Substitutions in an antibody Fv modelled against an actinomycete heavy-metal-associated domain

The starting design was an antibody Fv, modelled with both chains against a heavy-metal-associated domain-containing protein from Actinomycetes.

Target: MSSATYTVSGMTCGHCVGSVKSEVGKIAGVTGVDVDLATDKVTVTANESVEEARVRDAVEEAGYELVSA

Starting Fv: VH: QVQLQQSGAELMKPGASVKISCKATGYNLTEDFMEWVKQRPGHGLEWIGEIFPDVGFTNYNEKFKGKATFTADTSSNTAYMQLSSLTSEDSAVYYCARLNLSEGFFIDYWGQGTSVTVSS VL: DIKMTQSPSSMYASLGERVTITCKASQDINDRLSWFQQKPGKSPKTLIYRASNLEDGVPSRFSGSGSGQDYSLTISSLEYEDMGIYYCLQEHKSPPTFGSGTKLEIK

Computed backbone of the complex, before any changes:
Amino acid sequence: MSSATYTVSGMTCGHCVGSVKSEVGKIAGVTGVDVDLATDKVTVTANESVEEARVRDAVEEAGYELVSA
Amino acid sequence: QVQLQQSGAELMKPGASVKISCKATGYNLTEDFMEWVKQRPGHGLEWIGEIFPDVGFTNYNEKFKGKATFTADTSSNTAYMQLSSLTSEDSAVYYCARLNLSEGFFIDYWGQGTSVTVSS
Amino acid sequence: DIKMTQSPSSMYASLGERVTITCKASQDINDRLSWFQQKPGKSPKTLIYRASNLEDGVPSRFSGSGSGQDYSLTISSLEYEDMGIYYCLQEHKSPPTFGSGTKLEIK
Repeated sequence: MSSATYTVSGMTCGHCVGSVKSEVGKIAGVTGVDVDLATDKVTVTANESVEEARVRDAVEEAGYELVSA
Repeated sequence: QVQLQQSGAELMKPGASVKISCKATGYNLTEDFMEWVKQRPGHGLEWIGEIFPDVGFTNYNEKFKGKATFTADTSSNTAYMQLSSLTSEDSAVYYCARLNLSEGFFIDYWGQGTSVTVSS
Repeated sequence: DIKMTQSPSSMYASLGERVTITCKASQDINDRLSWFQQKPGKSPKTLIYRASNLEDGVPSRFSGSGSGQDYSLTISSLEYEDMGIYYCLQEHKSPPTFGSGTKLEIK
């Protein structure tokens, strides 16, 4: 069981959040995706460790950008 | 049961402003986005934008920036859309709709619609 | 903006017929597509979300299919109560955009 939180820039709409949750949720091992629009945080819960690069690819497929820090 | 009850029809003069209400029952307005959609007679549907009442986030379709303004009153569980500087192009039926955040991120309930007619 | 091309714009069909309505997106929308029904004088009602998931309370004669840019709504056996206008909506990229609608009339 792992959990990691990322900062994602450009999420300004509800449908955008839906796209992010959908794309990140497709990553193997992911069991939950929580998005906090007030803080621009995306928390990924998984039954195994998930590579940041996979999360970045999913976020970019949804049309947004993962911020390194 | 979730219901979205909108305010009644409006007959307006050009240049005026109108404020449409959308009262939610069966859920807390702060849980989800409220979407606003325009439907003109003989035309399709256009997304105007949305508000997330929990923190007051708004997102507008570029076509409607400066035209539409979203607000919400969480104590009365009611969302609002104001349309300013009305013209005949604003004559339409306007819907509020809930974007469900807890399961699947899709529009699941619609208000009954509010007809706005702008006389020329 | 992503353009949704919906066809046909209108059609007549008989009770019990299989009816298919299509939407084509101008780019891949990754199954982020909903279908709505609007009966005369009523607000839209959600039928299908994420291309193929049937909303609770919607009759099983409705189904959605497709991927990428091409999506379909099928009514396996048309009933009188299915008369109305059908819309698709892409929710992949902002702004969400609707198809132009398909008016379904019963002979």

H: and L: mark heavy and light chain residues, numbered sequentially along each chain, and unprefixed residues belong to the target. All structures and binding effects here were computed rather than measured, so however plausible, they remain predictions.

The Fv sat over the target's Cys13 loop and the helix after it. His15 was surrounded by H:Trp47, H:Leu99, H:Ile107 and L:Pro96, and hydrogen-bonded to H:Glu35 and L:Glu91. H:Phe33 covered Cys13, Gly14 and Leu37, H:Phe105 lay along the helix, and the light chain reached Ser19, Glu23 and Lys26. This design was the first reference, meaning the best so far, against which a variant was judged.

H:Glu35→Gly + L:Arg32→Tyr lowered predicted affinity. H:Glu35 had hydrogen-bonded to His15, and L:Arg32 had rested on Gly18. The variant could not be placed reliably. Removing a carboxylate partner of His15 is a plausible cause, though the tyrosine may have contributed.

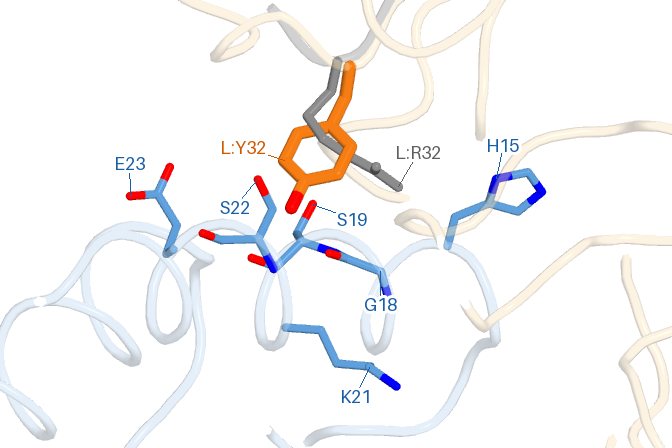
L:Arg32→Tyr laid onto the earlier pose near His15, Gly18 and Ser19, with the old side chain gray, the new one orange and target residues blue. Here and below, any dashes link polar atoms that lie close in one sampled model; only those that persist from model to model count as bonds in the text.

L:Ser94→Asp left predicted affinity about the same. The serine had only grazed Cys13 and Cys16, and the aspartate made no lasting contact. Elsewhere, L:His92 gained a hydrogen bond to Ser19 while H:Trp47 lost touch with His15.

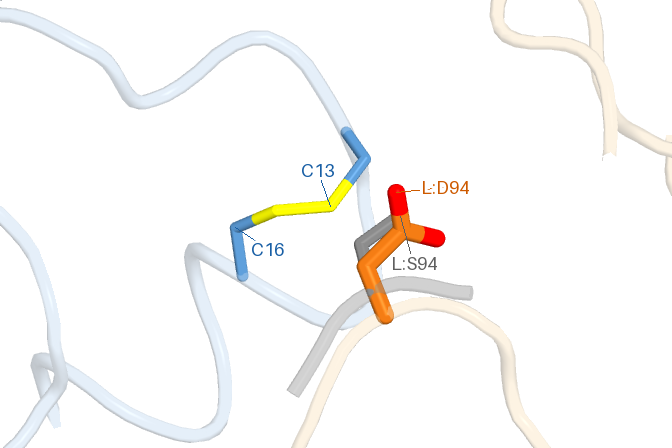
L:Ser94→Asp, shown with Cys13 and Cys16.

With H:Leu99→Gln + L:Lys93→Tyr, the modelled interface deteriorated. The leucine had packed against Gly14 and His15, whereas the lysine only brushed Glu61. No dependable pose emerged. A polar amide may suit that close packing poorly, but the two effects were not separated.

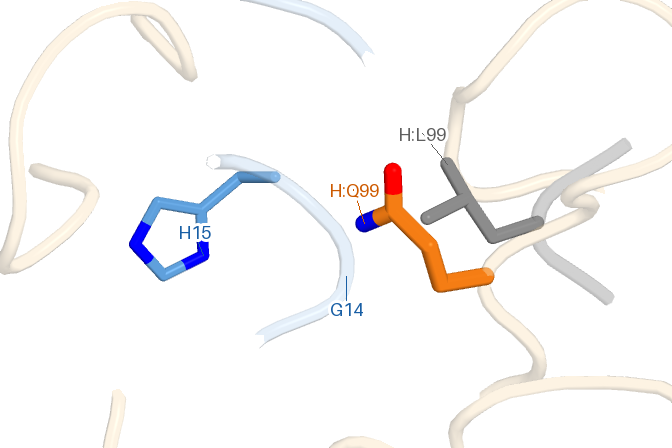
H:Leu99→Gln, shown with Gly14 and His15.

L:Asn30→Arg raised predicted affinity and became the reference. The asparagine had hydrogen-bonded to Glu23 and Lys26. Arginine lay against Glu23 and formed a salt bridge with it, while its backbone hydrogen-bonded to Lys26. L:Lys93 also gained a bond to the Glu61 backbone. Pairing with the acid apparently outweighed having the positive Lys26 nearby.

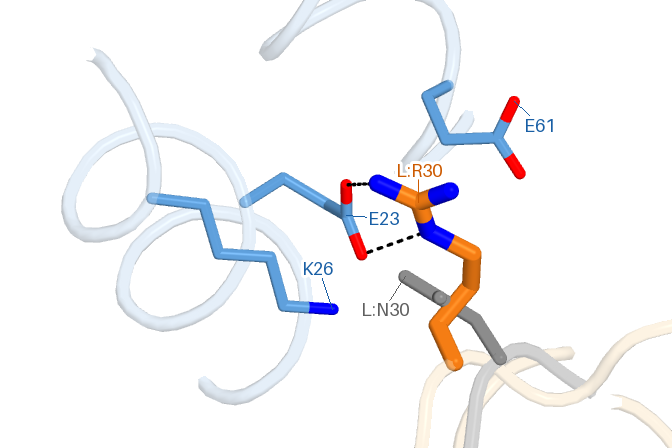
L:Asn30→Arg, shown with Glu23, Lys26 and Glu61.

H:Phe33→Asn was computed to be unfavorable. The ring had spanned Cys13, Gly14 and Leu37, and without it the model found no convincing placement. A small polar side chain probably cannot cover this largely nonpolar patch, where glycine leaves room for a flat ring.

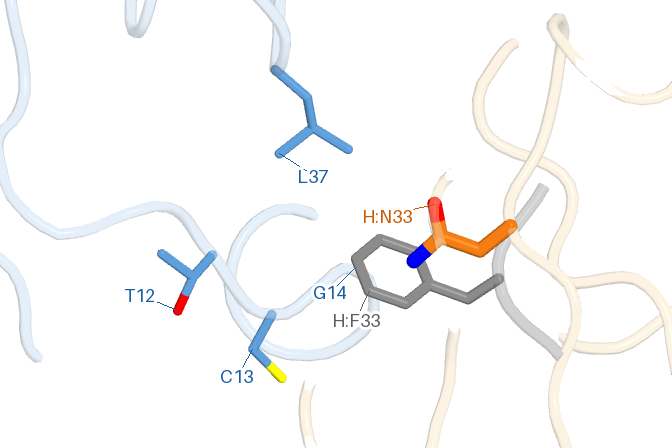
H:Phe33→Asn, shown with Thr12, Cys13, Gly14 and Leu37.

Predicted affinity hardly moved with L:Arg32→Asn. Contact with Gly18 and a hydrogen bond to the His15 backbone gave way to a bond with Ser19. L:Arg30 gained a salt bridge to Glu61 as L:Lys93 lost its bond there, so the exchanges may have balanced.

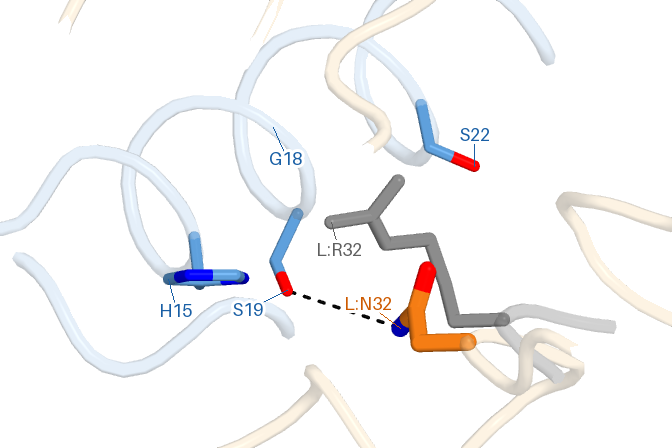
L:Arg32→Asn, shown with His15, Gly18, Ser19 and Ser22.

H:Glu50→Asp was computed to be neutral. Both acids hydrogen-bonded to the Gly14 backbone, suggesting that the shorter reach was sufficient.

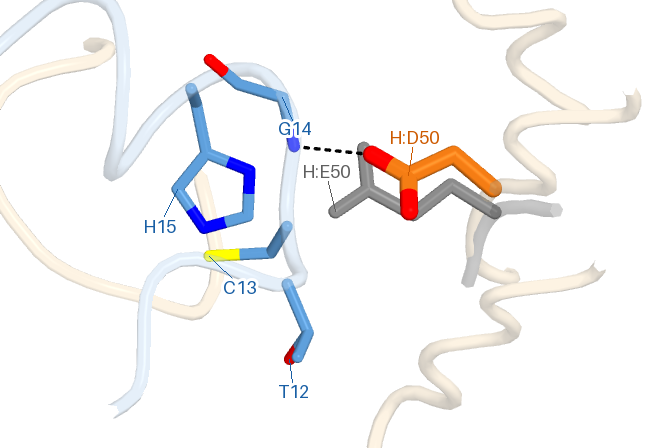
H:Glu50→Asp, shown with Thr12, Cys13, Gly14 and His15.

After H:Phe105→Leu + L:Arg30→Tyr, predicted affinity was much lower. The pair removed both the ring lying over Val17, Gly18 and Lys21 and the charge paired with Glu23. No reliable pose remained, and either loss could have been responsible.

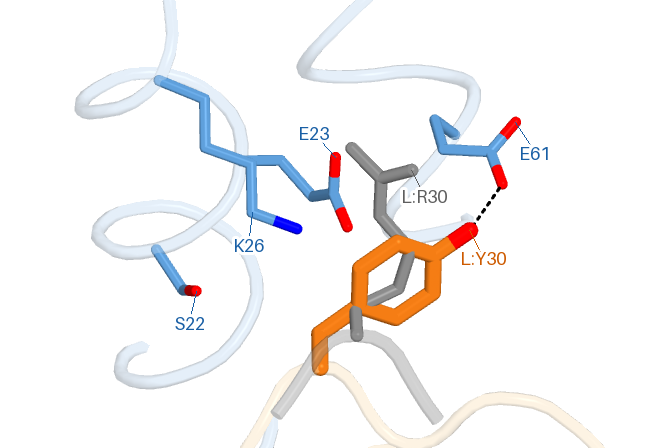
L:Arg30→Tyr, shown with Ser22, Glu23, Lys26 and Glu61.

H:Leu101→Asp made little difference to the modelled interface. Leucine had skimmed Leu37 and aspartate merely skimmed Lys21, so the added charge found no firm partner.

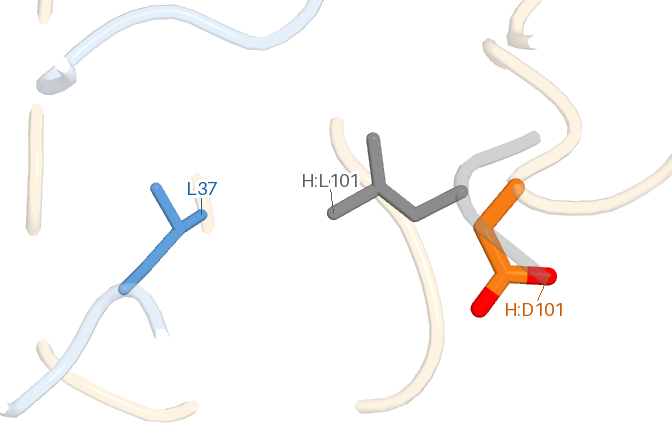
H:Leu101→Asp, shown with Leu37.

The combination H:Phe105→Glu + H:Ile107→Arg + L:Arg32→Asn was computed to be unfavorable. H:Glu105 kept contact with Val17 and Gly18 and formed a salt bridge with Lys21. However, H:Arg107 did not replace the isoleucine's packing against His15, which also lost H:Glu35 and H:Trp47, and L:Asn32 scarcely reached Ser19. Since that asparagine had been neutral alone, the heavy chain substitutions were the likelier cause, perhaps by disrupting the histidine's pocket.

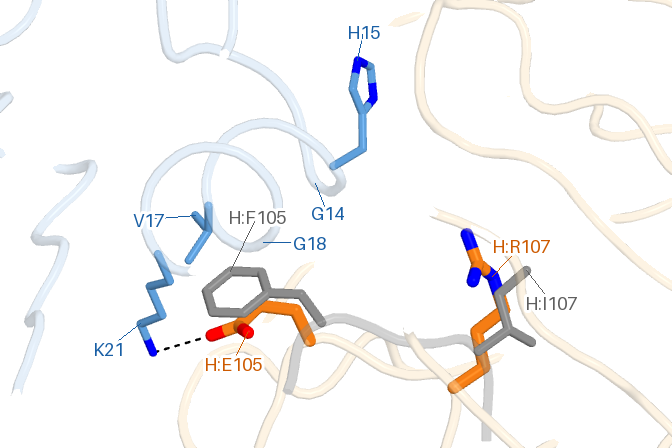
H:Phe105→Glu and H:Ile107→Arg, shown with Gly14, His15, Val17, Gly18 and Lys21.

The modelled interface improved with H:Phe105→Tyr + L:Lys93→Arg, and both were carried forward. Tyrosine covered Val17, Gly18 and Lys21 as phenylalanine had, and arginine kept the hydrogen bond to the Glu61 backbone. These unchanged contacts did not explain the gain.

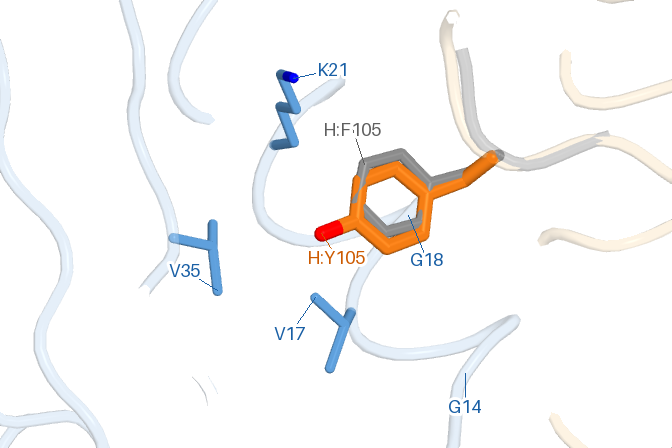
H:Phe105→Tyr, shown with Gly14, Val17, Gly18, Lys21 and Val35.

L:His92→Phe gave higher predicted affinity and was kept. Histidine had touched and hydrogen-bonded to Glu61. Phenylalanine instead settled against Ser19 and Ala62, preserving the bond from its own backbone to Ser19. H:Tyr105 also reached Ser22, and L:Arg32 engaged Ser19. Nonpolar packing seemed to be worth more here than a polar link to Glu61.

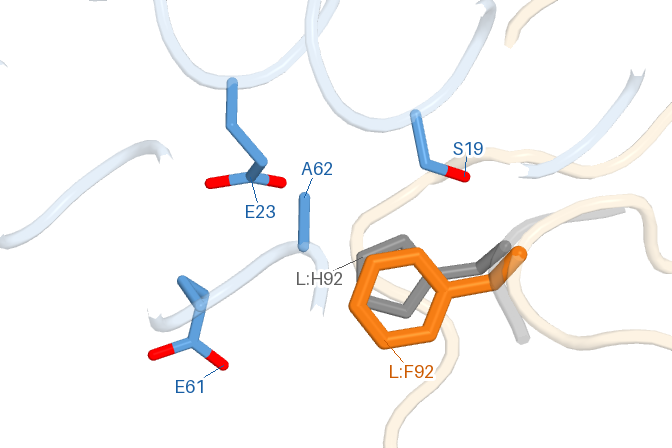
L:His92→Phe, shown with Ser19, Glu23, Glu61 and Ala62.

For H:Phe57→Tyr + L:Phe92→Tyr, predicted affinity was lower. H:Tyr57 stayed against Thr12 and added a hydrogen bond to the Leu37 backbone. L:Tyr92 kept its Ser19 contacts and bonded to Glu61, but left Ala62. New hydrogen bonds must repay the cost of taking polar groups out of water, and these may not have, though neither tyrosine was tested alone.

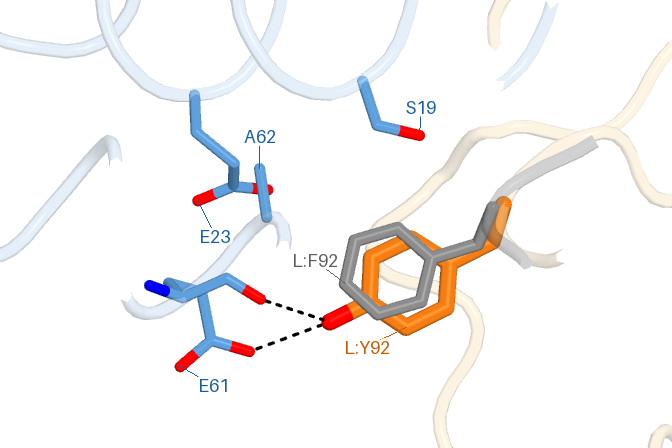
L:Phe92→Tyr, shown with Ser19, Glu23, Glu61 and Ala62.

H:Val55→Pro + H:Leu99→Ile made the modelled interface deteriorate sharply. Proline lost the valine's contact with Ala38, while isoleucine still touched Gly14 and His15. H:Glu50 gained contact with Cys13, but H:Ile107 came away from His15 and L:Arg32 from Ser19. Proline may have distorted its loop, or isoleucine's branching near the backbone may have reshaped the pocket.

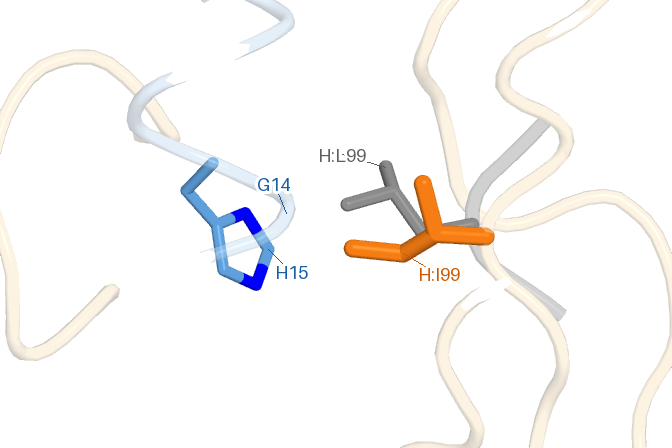
H:Leu99→Ile, shown with Gly14 and His15.

H:Leu29→Phe + H:Phe106→Ala + L:Glu91→Asp was computed to be favorable and became the reference. Neither heavy chain position had steady target contact before or after. The shorter acid still touched and hydrogen-bonded to His15, although its backbone bond to Ser19 disappeared, as did the H:Val55 contact with Ala38, the H:Tyr105 contact with Ser22 and the L:Arg32 bond to His15. The contacts did not account for the gain, which cannot be assigned to any one substitution.

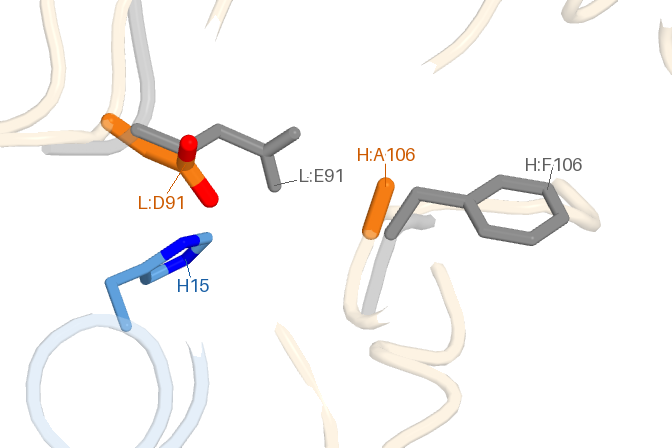
L:Glu91→Asp and H:Phe106→Ala, shown with His15.

Predicted affinity fell steeply with H:Phe57→Met + L:Asp91→Tyr + L:Pro96→Val. Methionine kept Thr12 and added Leu37, and both new light chain residues touched His15. Yet position L:91 no longer hydrogen-bonded to the histidine, H:Trp47 lost contact with it, and L:Arg30 lost its Glu23 salt bridge. Added contacts to Ser19, Ser22 and Glu61 apparently did not compensate.

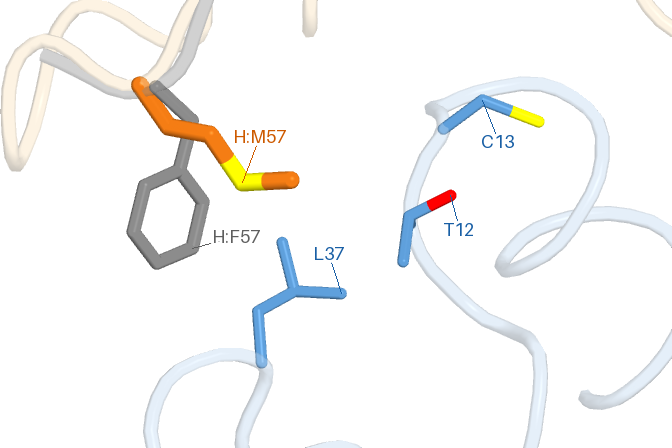
H:Phe57→Met, with the old binder laid onto the new pose, shown with Thr12, Cys13 and Leu37.

H:Leu101→Ile + L:Arg30→Lys + L:Asp91→Phe was computed to be strongly unfavorable. Isoleucine kept a bond from its backbone to Lys21 but lost the Val17 contact that leucine had by then acquired. Lysine paired only with Glu61, where arginine had bridged Glu23 as well. Phenylalanine touched His15 without hydrogen bonding, and H:Glu35 and H:Trp47 no longer packed against the histidine. Like the preceding variant, this one both put a ring in place of the L:91 acid and lost the Glu23 salt bridge, so either could underlie the drop.

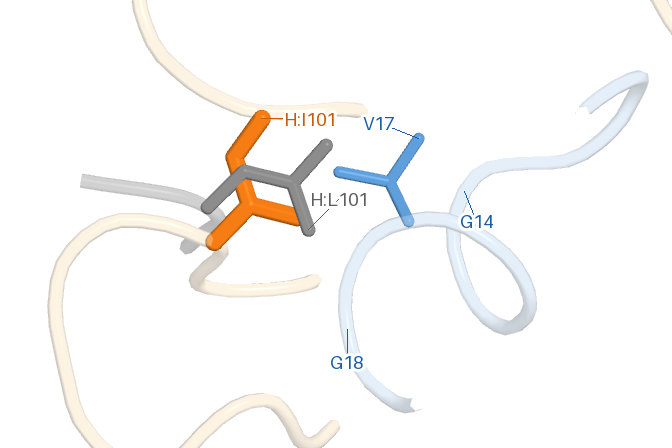
H:Leu101→Ile, shown with Gly14, Val17 and Gly18.

H:Glu50→Tyr gave much lower predicted affinity. Glutamate had hydrogen-bonded to the Gly14 backbone, and the tyrosine variant had no trustworthy pose. Given that aspartate was tolerated, the site probably needs a compact hydrogen-bond acceptor and lacks room for a ring.

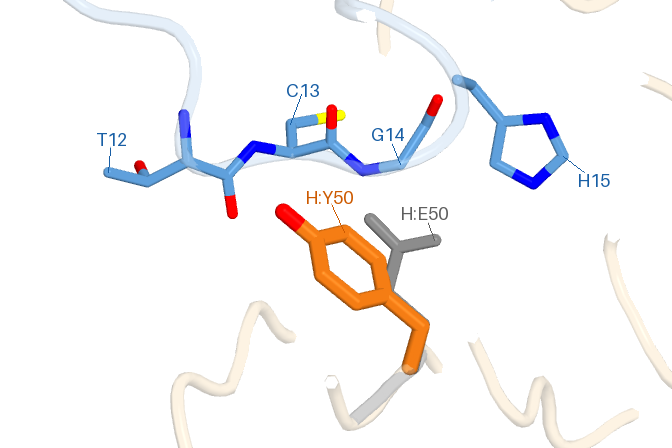
H:Glu50→Tyr laid onto the earlier pose, shown with Thr12, Cys13, Gly14 and His15.

The best design overall carried H:Leu29→Phe + H:Phe105→Tyr + H:Phe106→Ala + L:Asn30→Arg + L:Glu91→Asp + L:His92→Phe + L:Lys93→Arg. Its predicted affinity was much higher than that of the start, although its interface was modelled with only moderate confidence.

Final Fv: VH: QVQLQQSGAELMKPGASVKISCKATGYNFTEDFMEWVKQRPGHGLEWIGEIFPDVGFTNYNEKFKGKATFTADTSSNTAYMQLSSLTSEDSAVYYCARLNLSEGYAIDYWGQGTSVTVSS VL: DIKMTQSPSSMYASLGERVTITCKASQDIRDRLSWFQQKPGKSPKTLIYRASNLEDGVPSRFSGSGSGQDYSLTISSLEYEDMGIYYCLQDFRSPPTFGSGTKLEIK

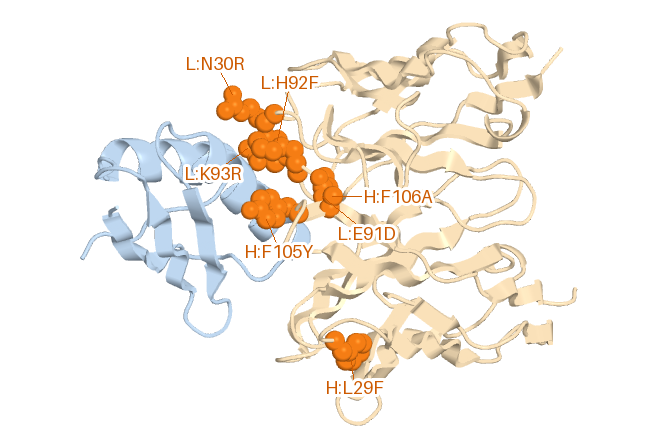
The whole final complex, with the target pale blue, the binder pale orange and side chains that differ from the start as orange spheres.

For this target, the predictions favor enclosing His15 with acids at H:35 and L:91 and nonpolar side chains at H:47, H:99, H:107 and L:96, a pattern inferred from contacts and combined substitutions. Beside that pocket, they favor phenylalanine at H:33 over Cys13, Gly14 and Leu37, either acid at H:50 for the Gly14 backbone, and an aromatic ring at H:105 along the helix. The clearest single predicted gains came from arginine at L:30, facing Glu23 and Glu61, and phenylalanine at L:92, against Ser19 and Ala62. Positions L:32, L:94 and H:101 each tolerated a polar replacement.

The predictions argue against a small polar residue at H:33 or a bulky ring at H:50. Less directly, they argue against rings at L:91, disturbing the packing around His15, or giving up the Glu23 salt bridge. Extra hydrogen bonds or salt bridges did not reliably raise predicted affinity when existing packing was lost along the way.